A binder at this site had to cover a broad spread of aromatic and aliphatic side chains on strands, loops and short helices, while accommodating the charged groups scattered among them. The target was a tryptophan synthase beta chain-like PALP domain-containing protein from Frondihabitans sp. PAMC 28766, possibly a single domain of it.

Target sequence: MISVPAQILLMSEVVAQGDLPLWAYESGRMHGHVETTNIELSSDLRIRLDRWNVECVDSEDEHGFRGPDWPLHLVTRSFELAAELQLEIGDESVVWCAGGGGLGTLEAQYLEDPGDSIVLVAPSGLGAVGDVIQWEKRADYTIGSSLLRFEDLPLSPSVSLAATAWSNSIGRVIDHPGAMGVPAGGRVRALGARLAGTIQEELGRQAHVFYFGGGAPMPSWSGSFADLRSS

The starting design was a helical minibinder of 88 residues: SKLLDYLVYYFMELMNLADMFDMKDEEGKELLKEVMKKILKIISYVKEGKKEEIKESIEYLKKQKEFLDPPFRKVVNKAIKNLEKELK

Here is the predicted structure of the unmutated complex.
């Protein structure tokens, strides 16, 4: 019997030989790597996850990424891999993606244009209040936050409409516990991961897109970290 | 300042990671909060040119990061790298 963790983060990092860049998280605790013997993935997907991780790790050095090309192709592939992973594991776990090596890809050339923001693409649990949490660095190095709709972002009309439809669909999947175990839920989440990649491409290097396919879409931590934002 | 840009983005990455993980470990959350508070203080120290305070803060981060889960430790390690590069 194979046990699959409730949440799996796709994140690049130096890992032991044979491990994949997949991090298990359940009930508020990190359980470590997802063991390859505990998850049924196609050989093709395993190989592509490993290659992607090696490329991410190799693109880092002691002084950052090795060139002026922010690795958009690595970010795009991370969202595609997250979608494929979600489809292969079905609805038993939720795949999260931090924009590929987002945690390891924010380097000097990425930040040359300091008007940048971080956009969390998350399932709406807020009804009609918002689809997106946007965090932005201000010129005085304080941090702003906004709850936005996809239509408030500078996206093409077709992407904005698709993302809005996805937000409504995933909200229903989350609100119906049985739907999370249904194959349709996994397909909706896979679509979300692909949309996060498209959104990242349209926002360019000025924003860092995170994909958050489940859990609490409006973190209680915003309240508990509110005093940290006033600096 | 390029260093200040990095530090603010690493702080925002920590906030997003905390949201993504839906952390329920209260001890871990308090440690992360303390680390994030230190990063905000470092931002102030960098603005004010307080090199000795930056050095002390780097040592604090080096010790505390070992108790963070791997994703958070990865971000803190990047912050440390950039701080050390600036002090050279």
């Amino acid at each position: 019997m194979i046990s699959v963790p409730a949440q799996i983060l796709l994140m690049s990092e130096v890992v032991a030989q044979g491990d994949l860049p997949l991090w298990a998280y359940e009930s508020g605790r990190m359980h470590g790597h997802v063991e390859t013997t505990n998850i049924e993935l196609s050989s093709d997907l395993r190989i592509r996850l490993d290659r992607w991780n090696v490329e991410c790790v190799d693109s880092e050095d002691e002084h950052g990424f090795r060139g002026p090309d922010w690795p958009l192709h690595l970010v795009t592939r991370s969202f595609e891999l997250a979608a494929e992973l979600q489809l292969e594991i079905g609805d038993e776990s939720v795949v999260w993606c931090a924009g590929g090596g987002g945690l390891g890809t924010l380097e000097a050339q990425y930040l040359e244009d300091p008007g940048d923001s971080i956009v969390l693409v998350a399932p709406s649990g807020l009804g009609a209040v918002g689809d997106v949490i946007q965090w932005e660095k201000r010129a005085d190095y304080t941090i702003g936050s906004s709850l936005l709709r996809f239509e408030d972002l500078p996206l093409s009309p077709s992407v904005s409409l698709a993302a809005t439809a996805w937000s409504n669909s995933i909200g229903r999947v989350i609100d119906h516990p049985g739907a999370m175990g249904v194959p349709a839920g996994g397909r909706v989440r896979a679509l979300g991961a692909r949309l996060a990649g498209t959104i990242q491409e349209e926002l360019g290097r000025q924003a860092h897109v995170f994909y958050f396919g489940g859990g609490a879409p409006m973190p209680s931590w915003s309240g508990s970290f509110a005093d940290l934002r006033s600096s | 300042s390029k260093l200040l840009d990095y530090l603010v983005y690493y702080f925002m990455e920590l906030m997003n990671l905390a949201d993504m993980f839906d952390m329920k470990d209260e001890e871990g959350k308090e440690l992360l909060k303390e680390v994030m508070k230190k990063i905000l203080k470092i931002i102030s120290y960098v603005k004010e040119g307080k090199k000795e305070e930056i050095k002390e803060s780097i040592e604090y981060l080096k010790k505390q990061k070992e108790f963070l889960d791997p994703p958070f430790r990865k971000v803190v390690n990047k912050a440390i790298k950039n701080l050390e590069k600036e002090l050279k």

All structures and outcomes were computed, with effects on binding inferred from models of the complex rather than measured. Each trial altered the working design, the best found up to that point, and was compared with it.

Trial 1 combined F11Y and E13P in the binder's first helix. Phe11 had rested against target Ile143 and Leu228, while Glu13 only grazed Gly102, Ile118, His208 and Phe210 of the target. The modelled interface deteriorated sharply, and no reliable binding arrangement emerged. Proline lacks the backbone NH that a helix needs, and a hydroxyl suits an aliphatic patch poorly, so either change could have been responsible.

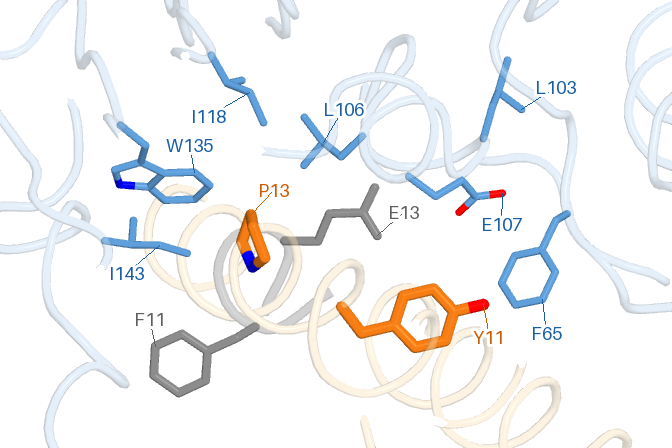
E13P and F11Y near target Leu103, Ile118, Trp135 and Ile143, with old side chains in gray, new ones in orange and target residues in blue. These views use one predicted model apiece and draw its polar contacts as dashes; a bond that most other predictions lack is treated as absent in the text.

Trial 2 introduced Y9D and K85I. Binder Tyr9, in the first helix, had contacted target Leu106, Leu111 and Ile118; Lys85, in the fourth, brushed target His63. The result was a large deterioration of the modelled interface, with the binder's placement uncertain. A short carboxylate was plausibly a poor replacement for a ring among nonpolar groups, although K85I may have contributed.

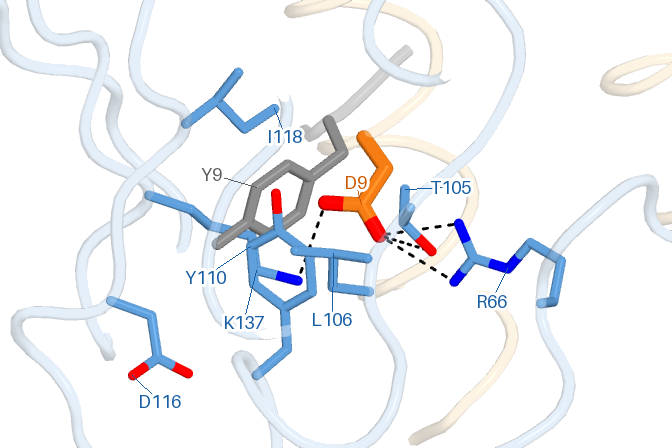
Y9D with target Leu106, Tyr110, Asp116 and Ile118.

Trial 3 paired Y9R with N16A, both in the first helix. Tyr9 had the same aliphatic partners, and Asn16 lay against target Trp135 and Phe210. The modelled interface improved, and both changes entered the working design. Arg9 kept contact with target Ile118 and hydrogen-bonded to His208, while Ala16 retained both aromatic neighbours. Arginine's length probably allowed packing and polar bonding together, and alanine may have spared the burial of an amide, but their contributions were not separated.

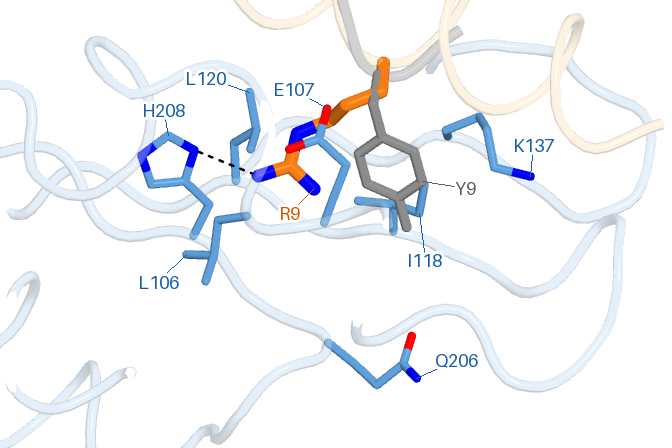
Y9R with target Leu106, Ile118 and His208.

Trial 4 tested P71T near the start of the fourth helix, where the proline touched target Leu9 and Met11. This change caused the modelled interface to deteriorate. Thr71 kept Met11 but lost Leu9, suggesting that the rigid, nonpolar ring fitted this patch better than a hydroxyl-bearing side chain.

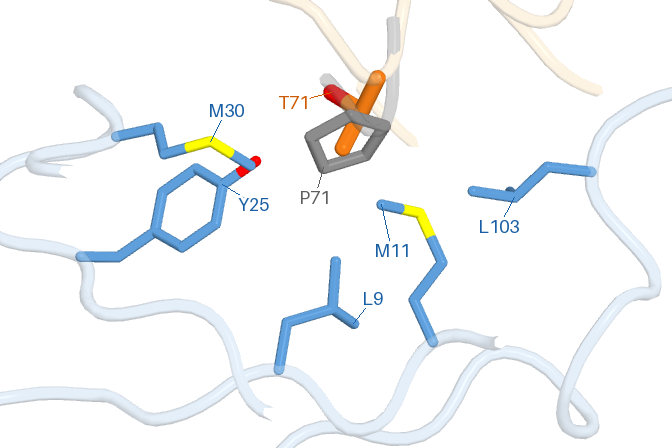
P71T with target Leu9, Met11 and Met30.

Trial 5 made the single change V75E, at a fourth-helix position with no persistent target contact. The modelled interface deteriorated severely, and the binder could not be placed with confidence. Lost contacts did not explain this; the new charge may have disturbed the binder's own packing.

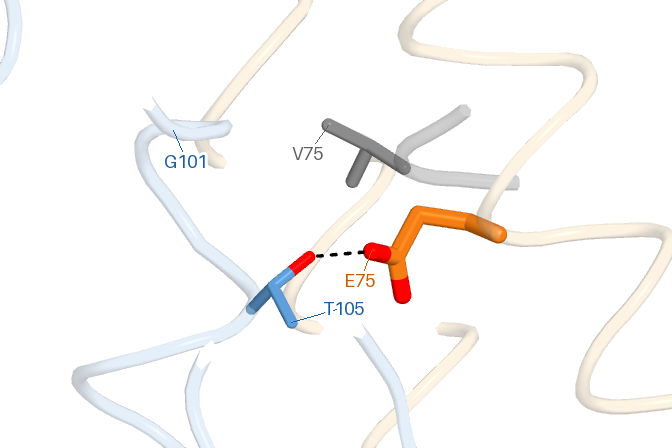
V75E with target Gly101 and Thr105.

Trial 6 brought together M12Q and K81I. Met12, in the first helix, had spanned target Ile118, Leu120, Trp135, Glu136, Lys137 and Ile143, whereas Lys81 only skimmed target Gly64. A marked deterioration of the modelled interface followed. The binder shifted, Ile81 made no lasting contact, and Gln12 hydrogen-bonded to the backbone of target Arg138 while leaving Ile118, Leu120 and Trp135. The salt bridge from binder Asp5 to target Lys137 also disappeared. An amide was probably too polar for methionine's niche, though it was not tested alone.

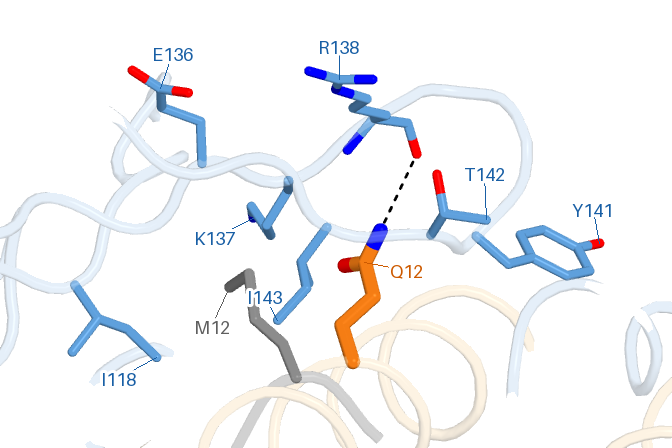
M12Q with target Ile118, Lys137, Arg138, Tyr141 and Ile143.

Trial 7 examined L17Y in the first helix, where the leucine met target Phe210 and Phe212. With tyrosine the modelled interface improved, and the change was carried forward. Tyr17 kept both partners, and the nearby binder loop gained a backbone hydrogen bond from Asp22 to target Tyr25, although some fourth-helix contacts were lost. An aromatic ring likely filled the space beside the phenylalanines more fully.

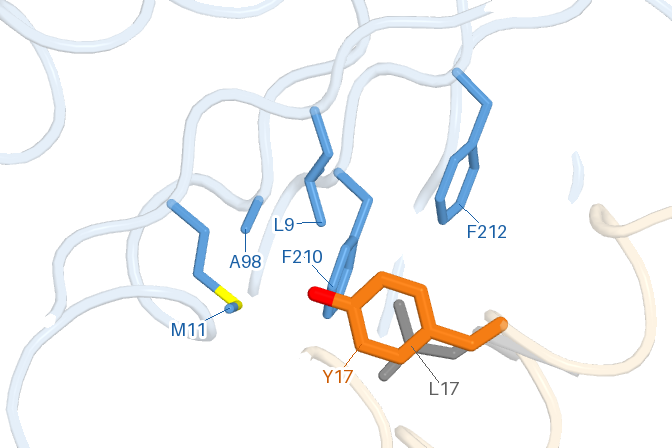
L17Y with target Ala98, Phe210 and Phe212.

Trial 8 applied K47Y and P70T. Lys47, in the second helix, had lain against target Tyr141, and Pro70, opening the fourth, against target Trp23 and Met30. The modelled interface deteriorated greatly. Tyr47 found no stable partner, and Thr70 kept Trp23 but exchanged Met30 for Met11. Loss of either the lysine's contact or the proline's rigidity could have accounted for this.

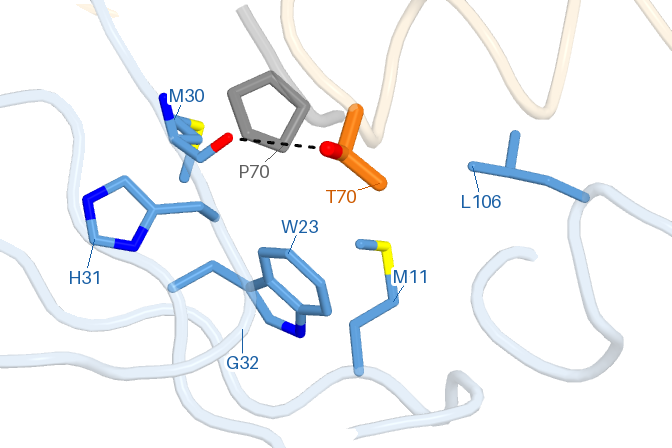
P70T with target Met11, Trp23 and Met30.

Trial 9 joined V8I to Y17L in the first helix. Val8 had sat against target Lys137, Tyr141 and Ile143, and Tyr17 against target Phe210 and Phe212. Together the changes made the modelled interface deteriorate. Ile8 kept the valine's partners, but Leu17 touched only Phe210. This agreed with the earlier preference for tyrosine, leaving the effect of isoleucine unresolved.

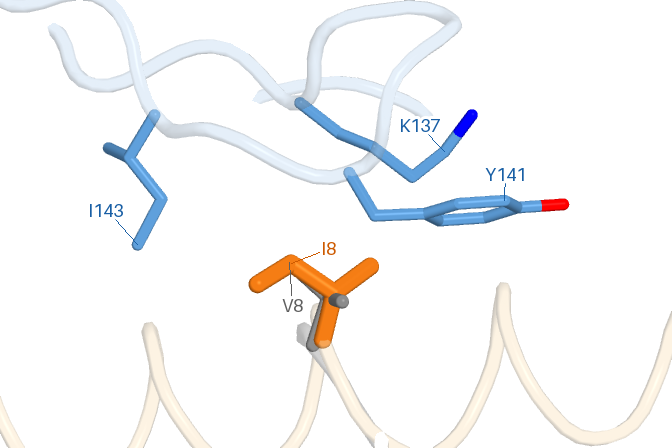
V8I with target Lys137, Tyr141 and Ile143.

Trial 10 concerned M15F alone, replacing a first-helix methionine that touched target Trp135 and Ile143. The modelled interface deteriorated. Phe15 kept Trp135 and reached Trp221, Ser222 and Phe225 on the target, but left Ile143. Further up the helix, binder Leu4, Asp5 and Val8 lost their respective contacts with target Tyr141, Lys137 and Ile143. The rigid ring may have gained local packing by levering the helix's beginning away.

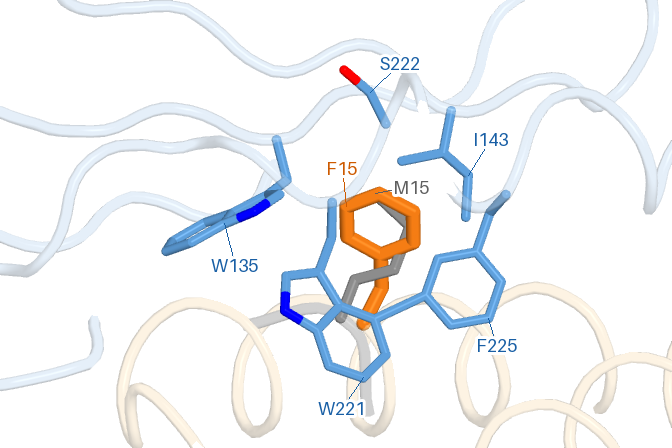
M15F with target Trp135, Ile143, Trp221 and Phe225.

Trial 11 comprised V8F and L32I. Val8 had occupied the site formed by target Lys137, Tyr141 and Ile143, and Leu32, in the second helix, had touched target Trp221. Here the modelled interface deteriorated substantially. Phe8 lost Tyr141, and Ile32 no longer held any target contact. The ring may have been too bulky, or the beta-branched isoleucine unable to reach the tryptophan.

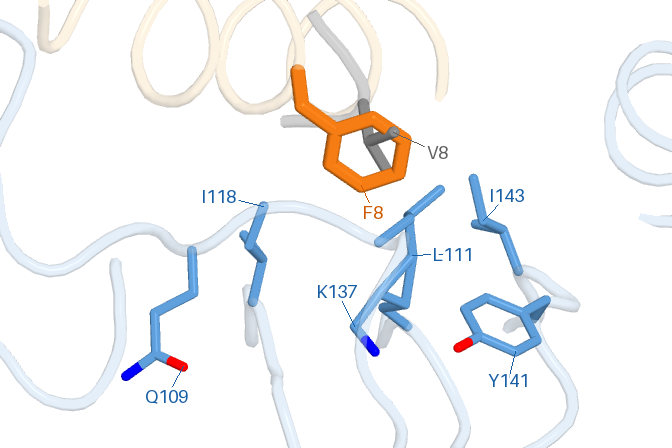
V8F with target Lys137, Tyr141 and Ile143.

Trial 12 changed two binder residues that both contacted target Trp221, through A18H and L32Y. The outcome was a steep deterioration of the modelled interface. Neither new ring settled against the target, the binder moved, and the first helix lost early contacts with target Lys137, Tyr141 and Ile143. The space around Trp221 was probably too tight for the enlarged pair.

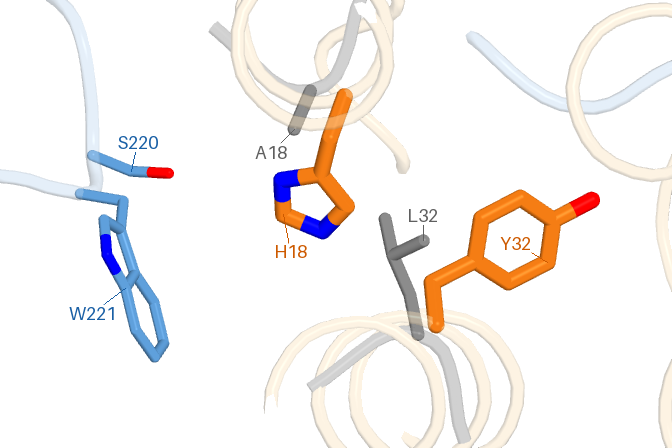
A18H and L32Y with target Ser220 and Trp221.

Trial 13 combined D19I and M23I. Asp19, late in the first helix, had hydrogen-bonded to target Trp135 and Ser222 and, through its backbone, to Met218; Met23, in the following loop, lightly touched target Tyr25 and Gly28. The modelled interface improved, and the working design took up both changes. Ile19 nestled among target Leu120, Trp135, Pro219 and Phe225, while Ile23 remained marginal, near Gly28. These contacts suggested that nonpolar filling outweighed the aspartate's hydrogen bonds, although D19I was not isolated.

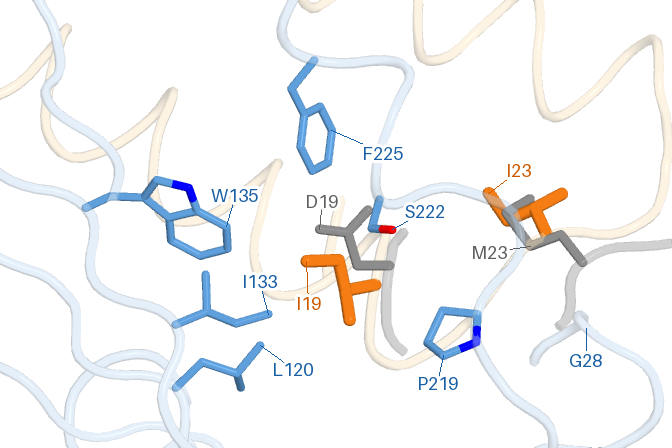
D19I and M23I with target Gly28, Leu120, Trp135, Pro219 and Phe225.

Trial 14 introduced M12Y and I19M. Met12 had contacted target Ile118, Trp135, Glu136 and Ile143, and Ile19 had filled the hollow just described. With this pair the modelled interface deteriorated. Tyr12 hydrogen-bonded to the backbone of target Glu136 and Gly144, but binder Val8 lost target Lys137 and Ile143. Met19 gained target Ile133 while giving up Leu120 and Phe225. Crowding by the tyrosine or looser filling by the methionine may have offset the new bonds.

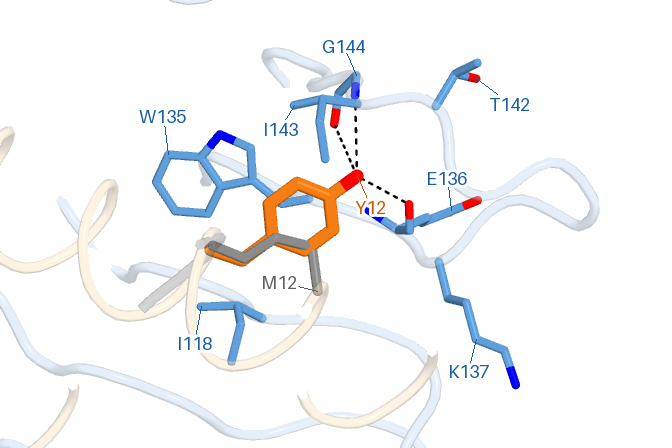
M12Y with target Ile118, Trp135, Glu136, Ile143 and Gly144.

Trial 15 tested L4Y with D22R. Leu4, in the first helix, had rested on target Tyr141, and the loop residue Asp22 on target Pro219. The modelled interface deteriorated by a wide margin. Tyr4 kept Tyr141, and Arg22 left Pro219 and made a backbone hydrogen bond to target Tyr25. The binder shifted, and its Ser1, Asp5 and Tyr6 lost contacts with target Tyr141, Lys137 and Tyr110, respectively. Added bulk at either end of the helix may have unseated it.

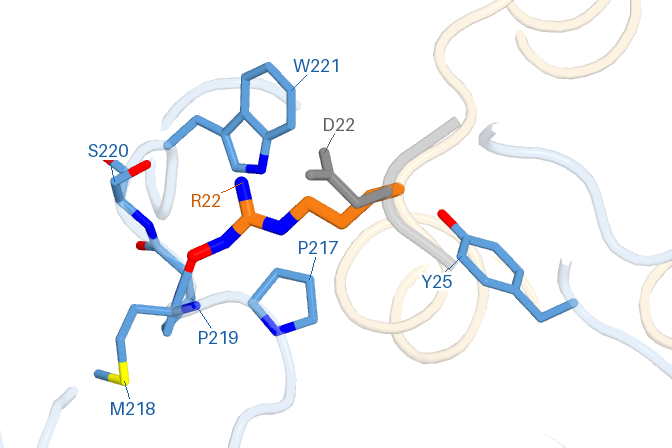
D22R with target Tyr25, Met218, Pro219 and Trp221.

The best design overall came from trial 13 and carried Y9R, N16A, L17Y, D19I and M23I. Its modelled interface was confidently predicted and greatly improved over the start.

Final sequence: SKLLDYLVRYFMELMAYAIMFDIKDEEGKELLKEVMKKILKIISYVKEGKKEEIKESIEYLKKQKEFLDPPFRKVVNKAIKNLEKELK

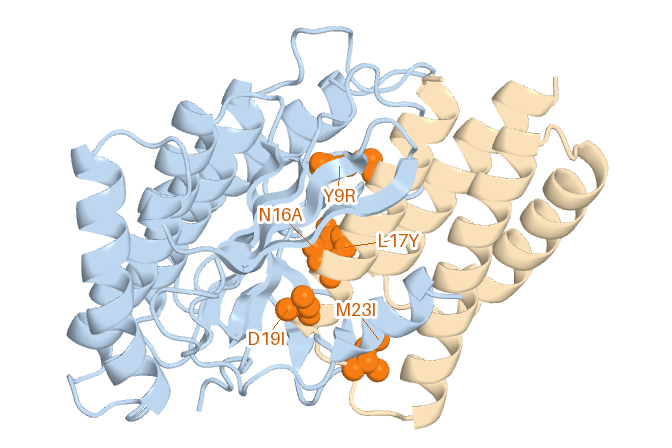
The final complex, with the target in pale blue, the binder in pale orange and side chains differing from the start as orange spheres.

The predictions favored a closely fitted, largely nonpolar first helix. Binder Val8, Phe11, Met12 and Met15 covered the region around target Trp135 and Ile143, with flexible methionine preferred to a ring at position 15 and probably at 12. Further along, the favored set was a small Ala16 against target Phe210, an aromatic Tyr17 that in the final model also hydrogen-bonded to the backbone of target Gly101, and a branched Ile19 between target Leu120 and Phe225. Binder Met20 and Phe21, never varied, extended this surface to target Trp96. Polar anchors came from a long Arg9 reaching target His208 and from Asp5 pairing with target Lys137. On the flanks, the models favored keeping Ala18 and Leu32 beside target Trp221, Lys47 beside target Tyr141, and Pro70 and Pro71 against the patch around target Met30.

The predictions argued against a carboxylate at binder position 75 and, less certainly because other changes came with them, against aspartate at 9, proline at 13, glutamine at 12 and rings at 8, 18 or 32. New contacts did not pay when the beginning of the first helix lost its hold on target Lys137, Tyr141 and Ile143.